# Reading a nanobody interface on a Dabb family protein

The surface covered here is a mixed one. Helices supply a row of acidic residues and a cluster of basic ones, neighboring strands add more charge of both signs, and small greasy patches lie between them. The target is a Dabb family protein from Nitrospinota bacterium, and the binder is a nanobody.

Target sequence: MIRHVVLFKLKEGFGPEHGKRLADALTALKGSTGGLMVECETGLDVVRGGNSYDLALNTVFRSVGDLEKYRVHPEHKKVLELIGELCSTRCAVDYEIKAG

Starting nanobody sequence: QVQLQESGGGLVQAGGSLRLSCAASGSTDDINVMGWYRQAPGKQRELVAHSTRRGRTLYADSVKGRFTISRDNAKNTVYLQMNSLKPEDTAVYYCNALDFDVYDYMAHYWGQGTQVTVSS

Predicted complex (target, then binder):
């Protein structure tokens, strides 16, 4: 299985309400992308350290192939537009995990 | 690569107006968000306004109702109409293009900046 993790920074001037809007849109992708995601969790940062990002997405896919189907899925592309509106940056890591 | 060229800055009295333009050239087909940031001496660069390709706009609270962003996608050009200018609007204004894709890529492109000075 593949774990796909993305961290987001919001643009300056956005606050918790915008972070929640993005988190809800990302969480909804579990239901709207046809079962490609095995797991989907979002979380707003609560520590607010000097190096903190604002929001995390943590997802699991059965394969790199399913991750690729997710990337090009129309519902993901809609959320990507919201990411471009709200976020100044993001970073990602993708790694293999054992099937549970 | 994307190159951005600003124009339209200058000196204006408080209450006056200016219109900034920024033209993008190079690999412009994938530019999703264009906008304006500003930086006053001794301060951090801050977002002023942006516009998506589909015309969704965002404004900093400090400029809402006074500034209007517009975009001509055919010319890859973004404009900032600045009305009711105040001395606190004095800054270097930078054009920004945000490029991003489905592979988590996200990169900012910046112009060289244009000076806006608002005298009291």
């Amino acid at each position: 299985m593949i774990r796909h993790v993305v961290l987001f920074k919001l643009k300056e001037g956005f606050g918790p309400e915008h972070g929640k809007r993005l988190a809800d849109a990302l969480t909804a992708l579990k239901g709207s992308t046809g079962g490609l995601m095995v797991e989907c969790e979002t979380g707003l940062d609560v520590v607010r350290g000097g190096n903190s990002y604002d929001l995390a997405l943590n997802t699991v896919f059965r394969s790199v192939g399913d991750l690729e189907k997710y990337r090009v899925h129309p519902e993901h592309k809609k959320v990507l537009e919201l990411i471009g509106e709200l976020c100044s940056t993001r970073c990602a890591v993708d790694y293999e995990i054992k099937a549970g | 690569q994307v190159q951005l060229q600003e124009s339209g800055g200058g000196l204006v009295q408080a209450g006056g107006s200016l219109r900034l333009s920024c033209a993008a050239s190079g690999s412009t087909d994938d530019i999703n968000v264009m906008g304006w940031y500003r930086q006053a001496p001794g301060k951090q660069r801050e977002l002023v306004a942006h516009s998506t390709r589909r015309g969704r706009t965002l404004y900093a609270d400090s400029v809402k109702g006074r500034f209007t962003i517009s975009r001509d996608n055919a010319k890859n050009t973004v404009y900032l109409q600045m009305n009711s200018l105040k001395p606190e609007d004095t800054a270097v204004y930078y054009c920004n293009a945000l490029d991003f894709d489905v592979y988590d890529y996200m990169a900012h492109y910046w112009g060289q900046g244009t000076q806006v000075t608002v005298s009291s």

Residue numbers simply count along each chain, so they are not a standard antibody scheme. Both the structures and the verdicts below are computed; nobody has measured binding.

In the starting model, the binder's second loop (CDR2) faces the acidic side of the target: Arg54 pairs with Glu81 and Arg56 with Glu85, while His50 reaches Lys11. The third loop (CDR3) faces the basic side, where Asp104 forms salt bridges with target Arg71 and Arg90. Nonpolar contacts fill in around target Phe14, Leu80, Ile83 and Gly84. Each candidate below is compared with the reference, meaning the best design so far.

## Leu58→Tyr

Binder Leu58, in CDR2, rests against target Phe14. The mutation swaps a branched aliphatic side chain for an aromatic one, and it is predicted to be helpful. Tyr58 keeps the Phe14 contact, and binder His50 now touches Phe14 too. An aromatic partner probably suits this phenylalanine better. Tyr58 enters the reference.

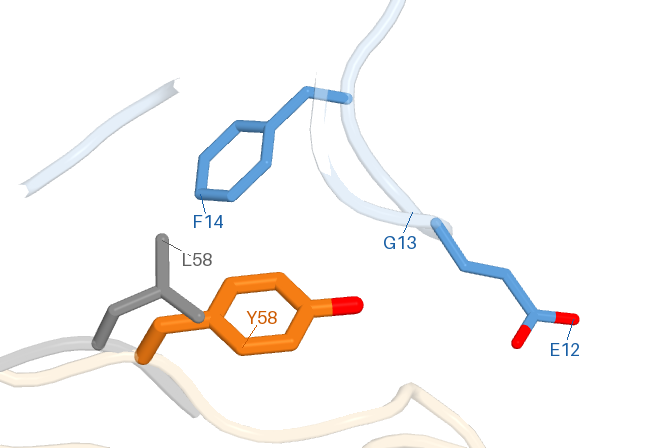
Leu58→Tyr beside target Glu12, Gly13 and Phe14, with the old side chain in gray, the new one in orange and the target in blue. The close-ups each come from a single predicted structure, whose polar contacts are dashed; the discussion ignores those that don't recur across predictions.

## Tyr58→Leu with Tyr103→Arg

This candidate restores Leu58 and also changes Tyr103, a CDR3 residue that hydrogen-bonds to target Glu68 and packs against Arg71. The pair is computed to be unfavorable, so the reference stands. Arg103 gains a salt bridge with Glu68 but brings its positive charge close to Arg71, a plausible cost. Losing Tyr58 is already expected to hurt, so the share due to Arg103 is unclear.

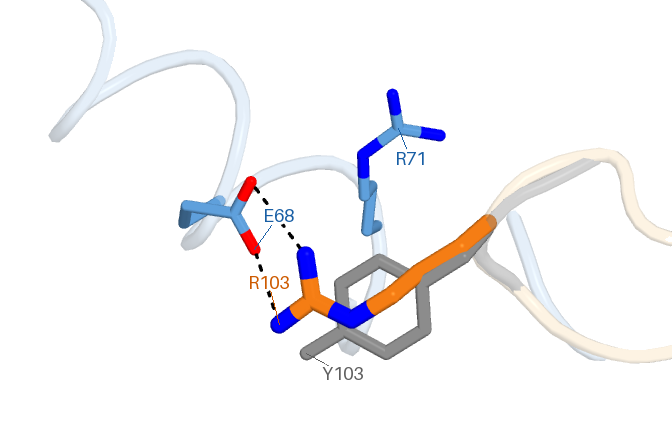
Tyr103→Arg beside target Glu68 and Arg71.

## Arg54→Leu with Tyr58→Thr

Arg54 holds target Glu81 through a salt bridge, and Tyr58 covers Phe14. Changing both is predicted to weaken binding severely, and the reference is kept. Leu54 still lies against Glu81 but cannot pair with its charge, while the small Thr58 hardly reaches Phe14. Both losses likely matter, though this candidate cannot separate them.

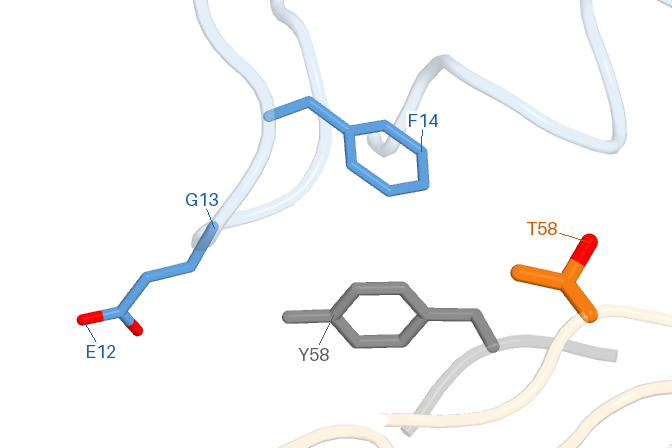
Tyr58→Thr beside target Glu12, Gly13 and Phe14.

## His50→Lys with Val102→Asn

His50 hydrogen-bonds to target Lys11 and also packs on Phe14. In CDR3, Val102 lies against Arg71, His76 and Lys77, and its backbone hydrogen-bonds to Arg71. Together the mutations are predicted to be highly damaging: the model no longer settles on a reliable placement for the binder. The reference is unchanged. A lysine facing Lys11 invites charge repulsion, but without a trustworthy pose that remains a guess, and Asn102 may share the blame.

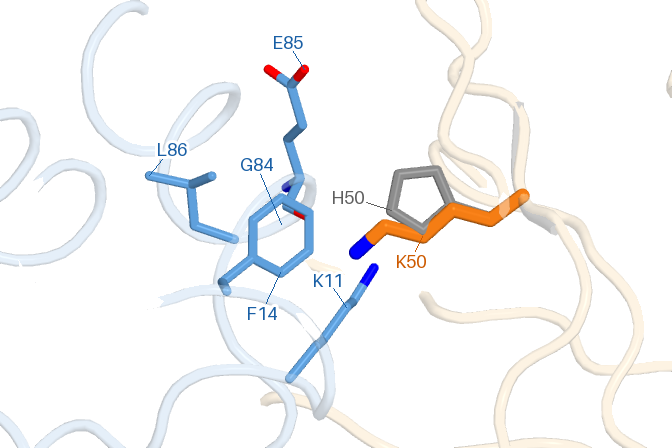
His50→Lys, laid onto the reference pose, near target Lys11, Phe14, Gly84, Glu85 and Leu86.

## Tyr58→Asn with Asp101→Val

Tyr58 again covers Phe14; Asp101 offers a backbone hydrogen bond to target Arg90. This pair is computed to be strongly unfavorable and is not carried forward. Asn58 still touches Phe14 and even gains a hydrogen bond to Glu85, while Val101 keeps no steady contact. The new polar contact evidently does not compensate, perhaps because an aromatic side chain and a negative charge near Arg90 are both gone.

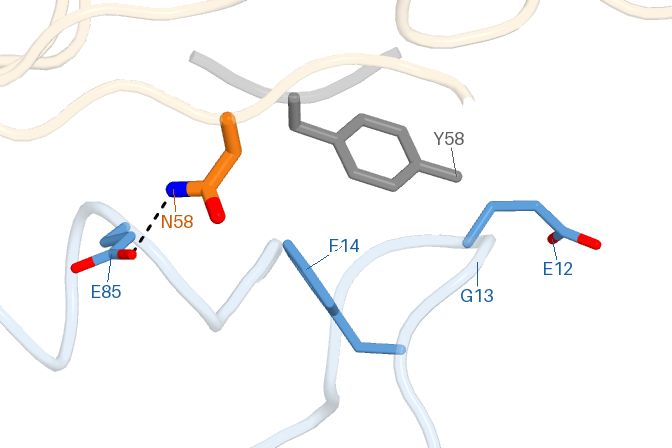
Tyr58→Asn beside target Glu12, Gly13, Phe14 and Glu85.

## Tyr103→Phe

Here Tyr103 changes alone, losing only its hydroxyl. In the reference it hydrogen-bonds to Glu68 and packs on Arg71. The mutation is predicted to be harmless, with no clear gain, so Tyr103 stays. Phe103 only grazes Arg71 and Arg90, and neighboring backbone hydrogen bonds disappear, yet binder Phe100 and Asp104 pick up packing contacts. Those gains may offset the losses.

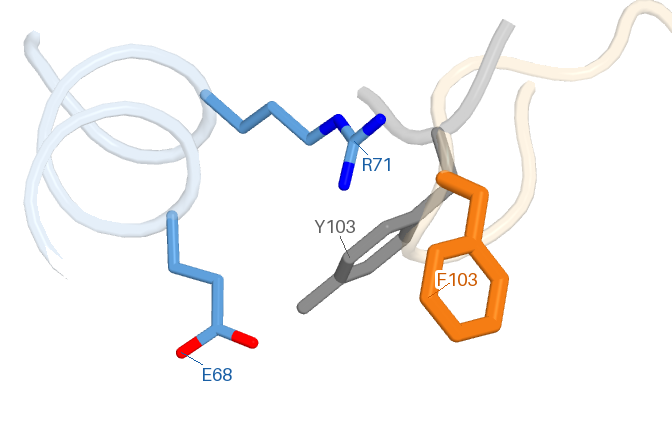
Tyr103→Phe beside target Glu68 and Arg71.

## Thr52→Ser with Val102→Ile

Thr52 packs on target Glu85, and Val102 covers Arg71, His76 and Lys77. Both replacements are conservative, and the pair is predicted to be tolerated, leaving the reference as it was. Ser52 makes a fainter contact with Glu85, whereas Ile102 reproduces every contact of Val102. Similar size and polarity probably explain the neutral result.

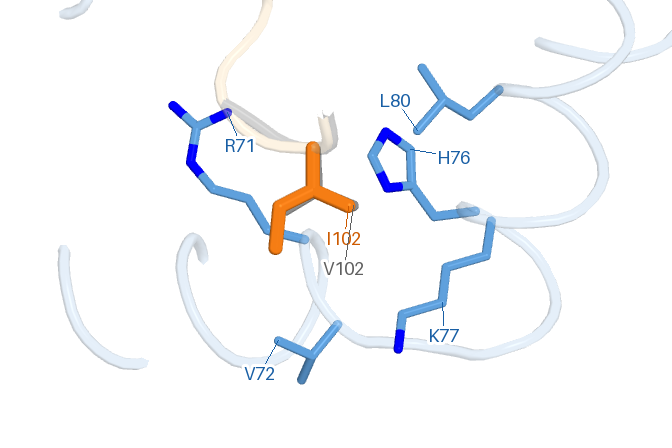
Val102→Ile beside target Arg71, Val72, His76, Lys77 and Leu80.

## Tyr58→Gln with Tyr103→Phe

Tyr103→Phe returns, now joined by a polar replacement for Tyr58 over Phe14. The combination is predicted to diminish binding sharply, and the reference holds. Gln58 still touches Phe14, so contact alone does not guarantee a good result. Because Phe103 by itself is tolerated on this same reference, suspicion falls on Gln58, which lacks an aromatic ring, or on the pairing.

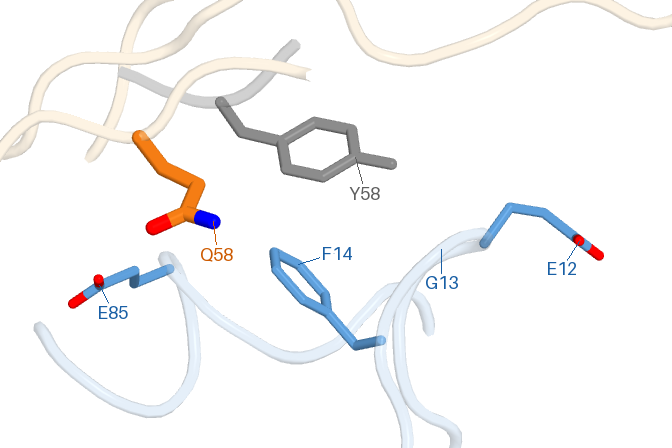
Tyr58→Gln beside target Glu12, Gly13, Phe14 and Glu85.

## Tyr58→Leu with Val102→Gly

Leu58 comes back over Phe14, and Val102 loses its side chain against Arg71, His76 and Lys77. The pair is computed to be very unfavorable, with no dependable pose, and is dropped. Leu58 with Val102 was the starting arrangement, which the model did place, so Gly102 probably adds harm of its own; removing the side chain removes its packing.

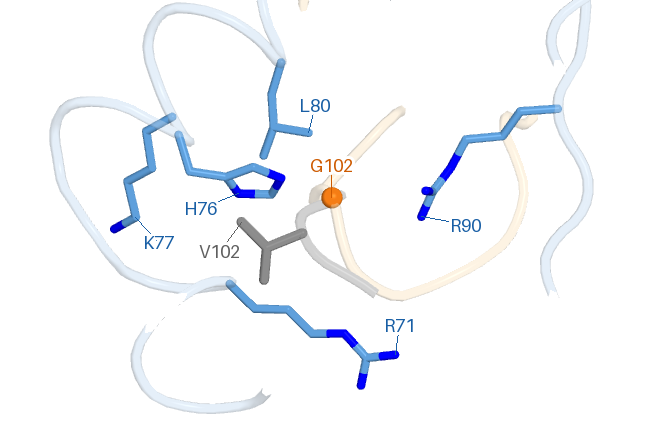
Val102→Gly near target Arg71, His76, Lys77, Leu80 and Arg90.

## Val102→Glu with Tyr105→Thr

Val102 sits among target Arg71, His76 and Lys77, while Tyr105 contributes a backbone hydrogen bond to Arg90. This pair is predicted to strengthen binding and becomes part of the reference. The contacts are less tidy than the verdict: Glu102 merely brushes Arg71, Thr105 has no steady contact, and Asp104 loses its salt bridge with Arg90. A negative charge in basic surroundings may help, but the two mutations are not separated.

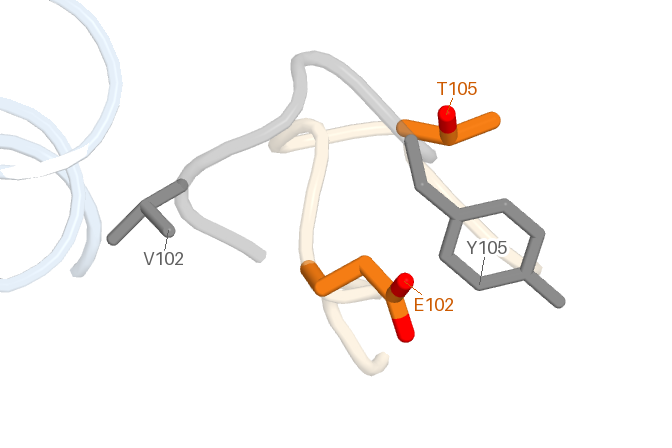
Val102→Glu and Tyr105→Thr, with the old binder laid onto the new pose; no target residue is close enough to be drawn.

## Asn32→Lys with Phe100→Val

Asn32, in CDR1, skims target Leu80, Glu81, Gly84 and Glu85. Phe100 packs on Leu80, Ile83 and Gly84. Mutating both is predicted to be advantageous, and both join the reference. Lys32 now packs on Glu81, and the smaller Val100 keeps Leu80 and Ile83. A positive side chain suits this acidic stretch, although how much each mutation contributes is unknown.

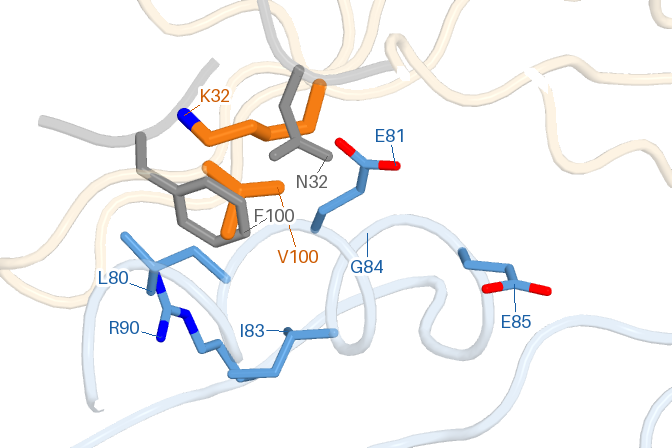
Asn32→Lys and Phe100→Val near target Leu80, Glu81, Ile83, Gly84, Glu85 and Arg90.

## Tyr103→His

Tyr103 hydrogen-bonds to Glu68 and packs on both Glu68 and Arg71. Its replacement by histidine is predicted to be neutral, so the reference keeps tyrosine. His103 preserves the Glu68 hydrogen bond and the Arg71 packing, which plausibly accounts for the small effect.

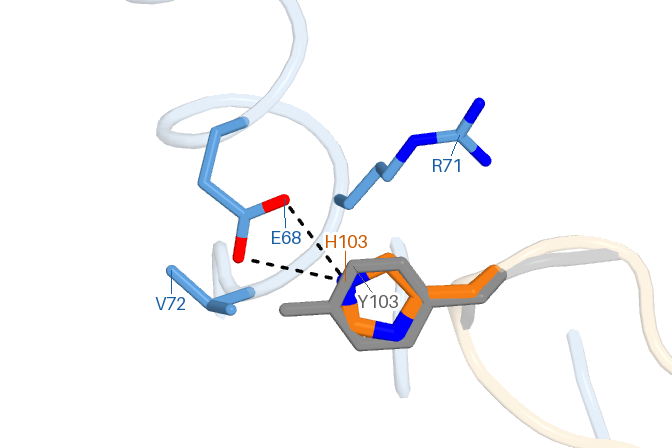
Tyr103→His beside target Glu68, Arg71 and Val72.

## Arg56→Ser with Tyr58→Glu

Arg56 forms a salt bridge with target Glu85 despite lying near Arg21, and Tyr58 packs on Gly13 and Phe14. The double mutation is predicted to be severely harmful, and neither change is kept. Ser56 retains only a hydrogen bond to Glu85, while Glu58 leaves Phe14 and sets a negative charge near Glu85. Losing one positive charge and adding a negative one here is likely costly.

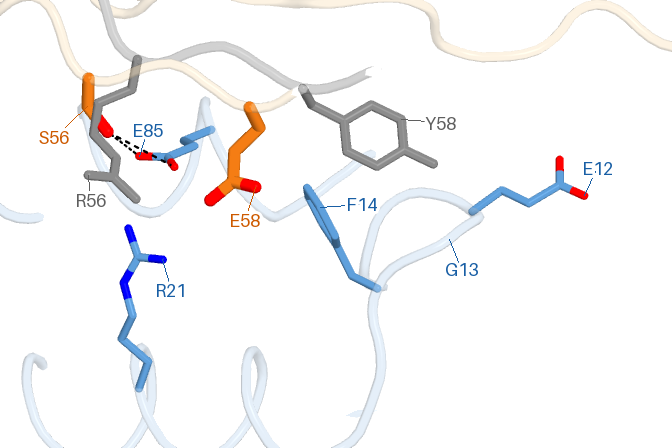
Arg56→Ser and Tyr58→Glu near target Glu12, Gly13, Phe14, Arg21 and Glu85.

## Tyr103→Phe with Asp104→Glu

Tyr103 contacts Glu68 and Arg71. Asp104 bridges Arg71 and Arg90 and packs on Ala92, with target Asp94 nearby. This candidate is computed to be strongly unfavorable, and the reference remains. Glu104 keeps the Arg90 salt bridge but loses the one to Arg71. Phe103 was tolerated on an earlier reference, so the longer acid is the likelier problem, though not a proven one.

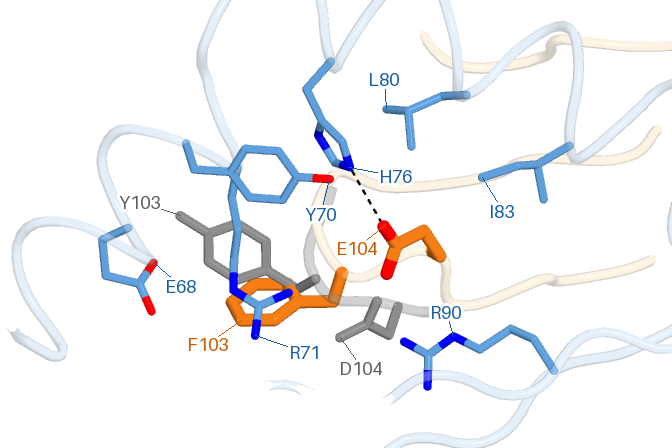
Tyr103→Phe and Asp104→Glu near target Glu68, Tyr70, Arg71, His76, Leu80, Ile83 and Arg90.

## Asp99→Glu with Ala107→Glu

Neither Asp99 nor Ala107 has a steady target contact. Even so, the pair is predicted to boost binding and is carried forward. Glu99 and Glu107 make no steady contact either, so the interface does not explain the gain.

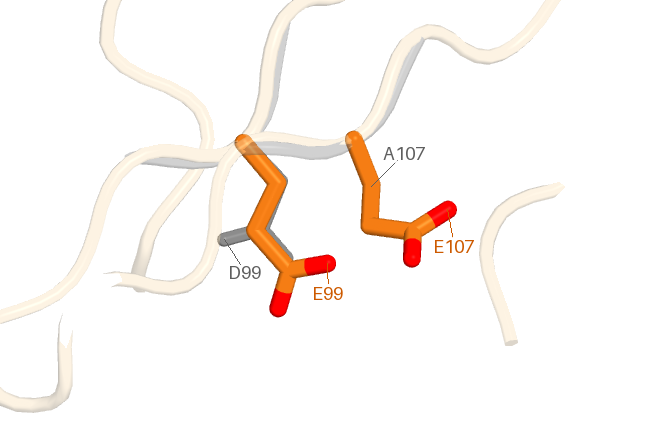
Asp99→Glu and Ala107→Glu, with no target residue close enough to be drawn.

## Glu102→Asp with Asp104→Ser

In the current reference, Glu102 packs on Arg71 and hydrogen-bonds to it through its backbone; Asp104 bridges Arg71 and Arg90. The pair is predicted to be harmful, so both acids stay. Asp102 keeps those contacts and adds a salt bridge with Lys77, but Ser104 only brushes its neighbors. Losing the charge at 104 is the likelier cause.

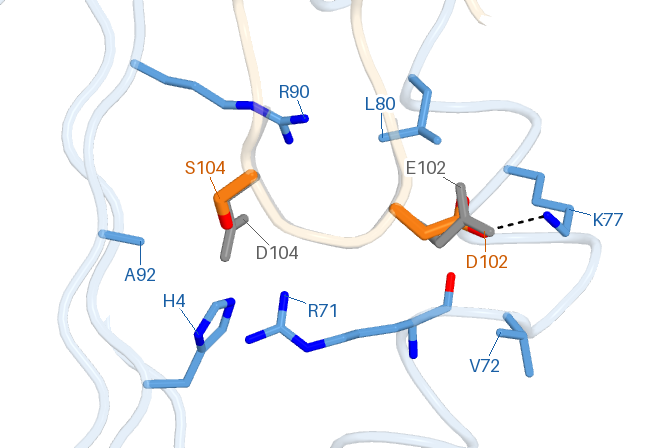
Glu102→Asp and Asp104→Ser near target His4, Arg71, Val72, Lys77, Leu80, Arg90 and Ala92.

## Leu98→Phe with Asp104→Pro

Leu98 packs on target Gly84, and Asp104 again holds the two arginines. Replacing both is predicted to be very damaging, and the reference is retained. Phe98 adds contact with Lys11, but Pro104 keeps only Ala92. An uncharged residue cannot replace those salt bridges, although Phe98 may also contribute.

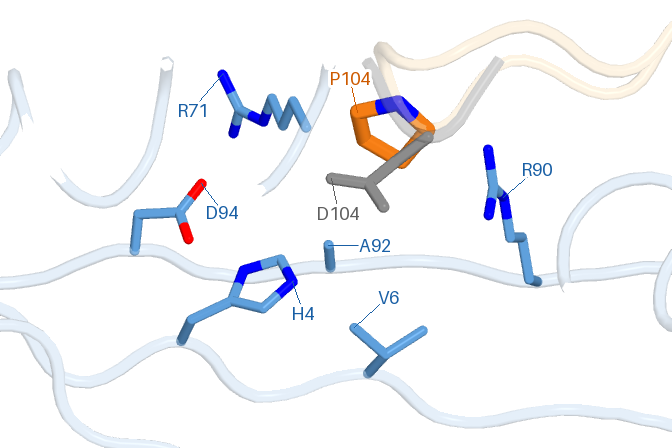
Asp104→Pro near target His4, Val6, Arg71, Arg90, Ala92 and Asp94.

## The overall best design

The best design is the reference that includes Glu99 and Glu107. It also carries Lys32, Tyr58, Val100, Glu102 and Thr105, and is predicted to be far better than the starting nanobody.

Final nanobody sequence: QVQLQESGGGLVQAGGSLRLSCAASGSTDDIKVMGWYRQAPGKQRELVAHSTRRGRTYYADSVKGRFTISRDNAKNTVYLQMNSLKPEDTAVYYCNALEVDEYDTMEHYWGQGTQVTVSS

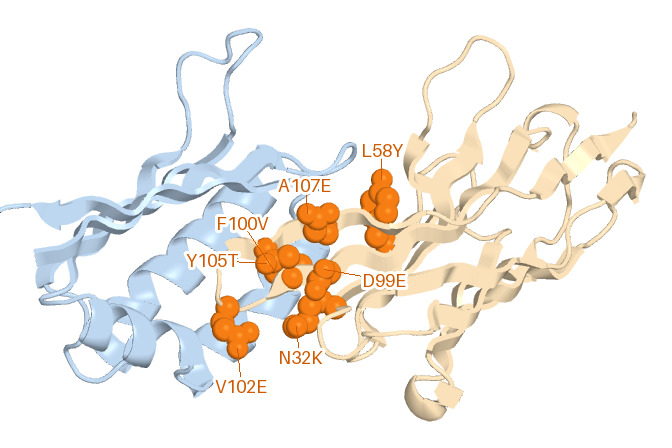
The whole final complex, with the target in pale blue, the binder in pale orange and the side chains that differ from the start as orange spheres.

## What this target wants from a binder

The predictions favor matching charge to each side of the surface. Toward target Glu81 and Glu85, they favor positive side chains: Arg54 and Arg56 stay, and Lys32 arrives in a helpful pair. Toward Arg71 and Arg90, they favor an acid at 104, specifically aspartate. Serine, glutamate and proline there all belong to losing pairs, so the case is consistent but not isolated.

Position 58 wants an aromatic side chain over Phe14. Tyrosine beats leucine directly, while threonine, asparagine, glutamine and glutamate appear only in unfavorable pairs. Position 102 accepts isoleucine in a neutral pair and glutamate in a favorable one; glycine and asparagine look risky. Position 103 is forgiving: phenylalanine and histidine are each tolerated alone, but arginine near Arg71 is doubtful.

What to avoid, then, is a small or polar residue over Phe14, a lost charge partner, or a lysine facing Lys11, with the last resting on one uncertain model. The gain from Glu99 and Glu107 is a reminder that visible contacts do not account for every prediction.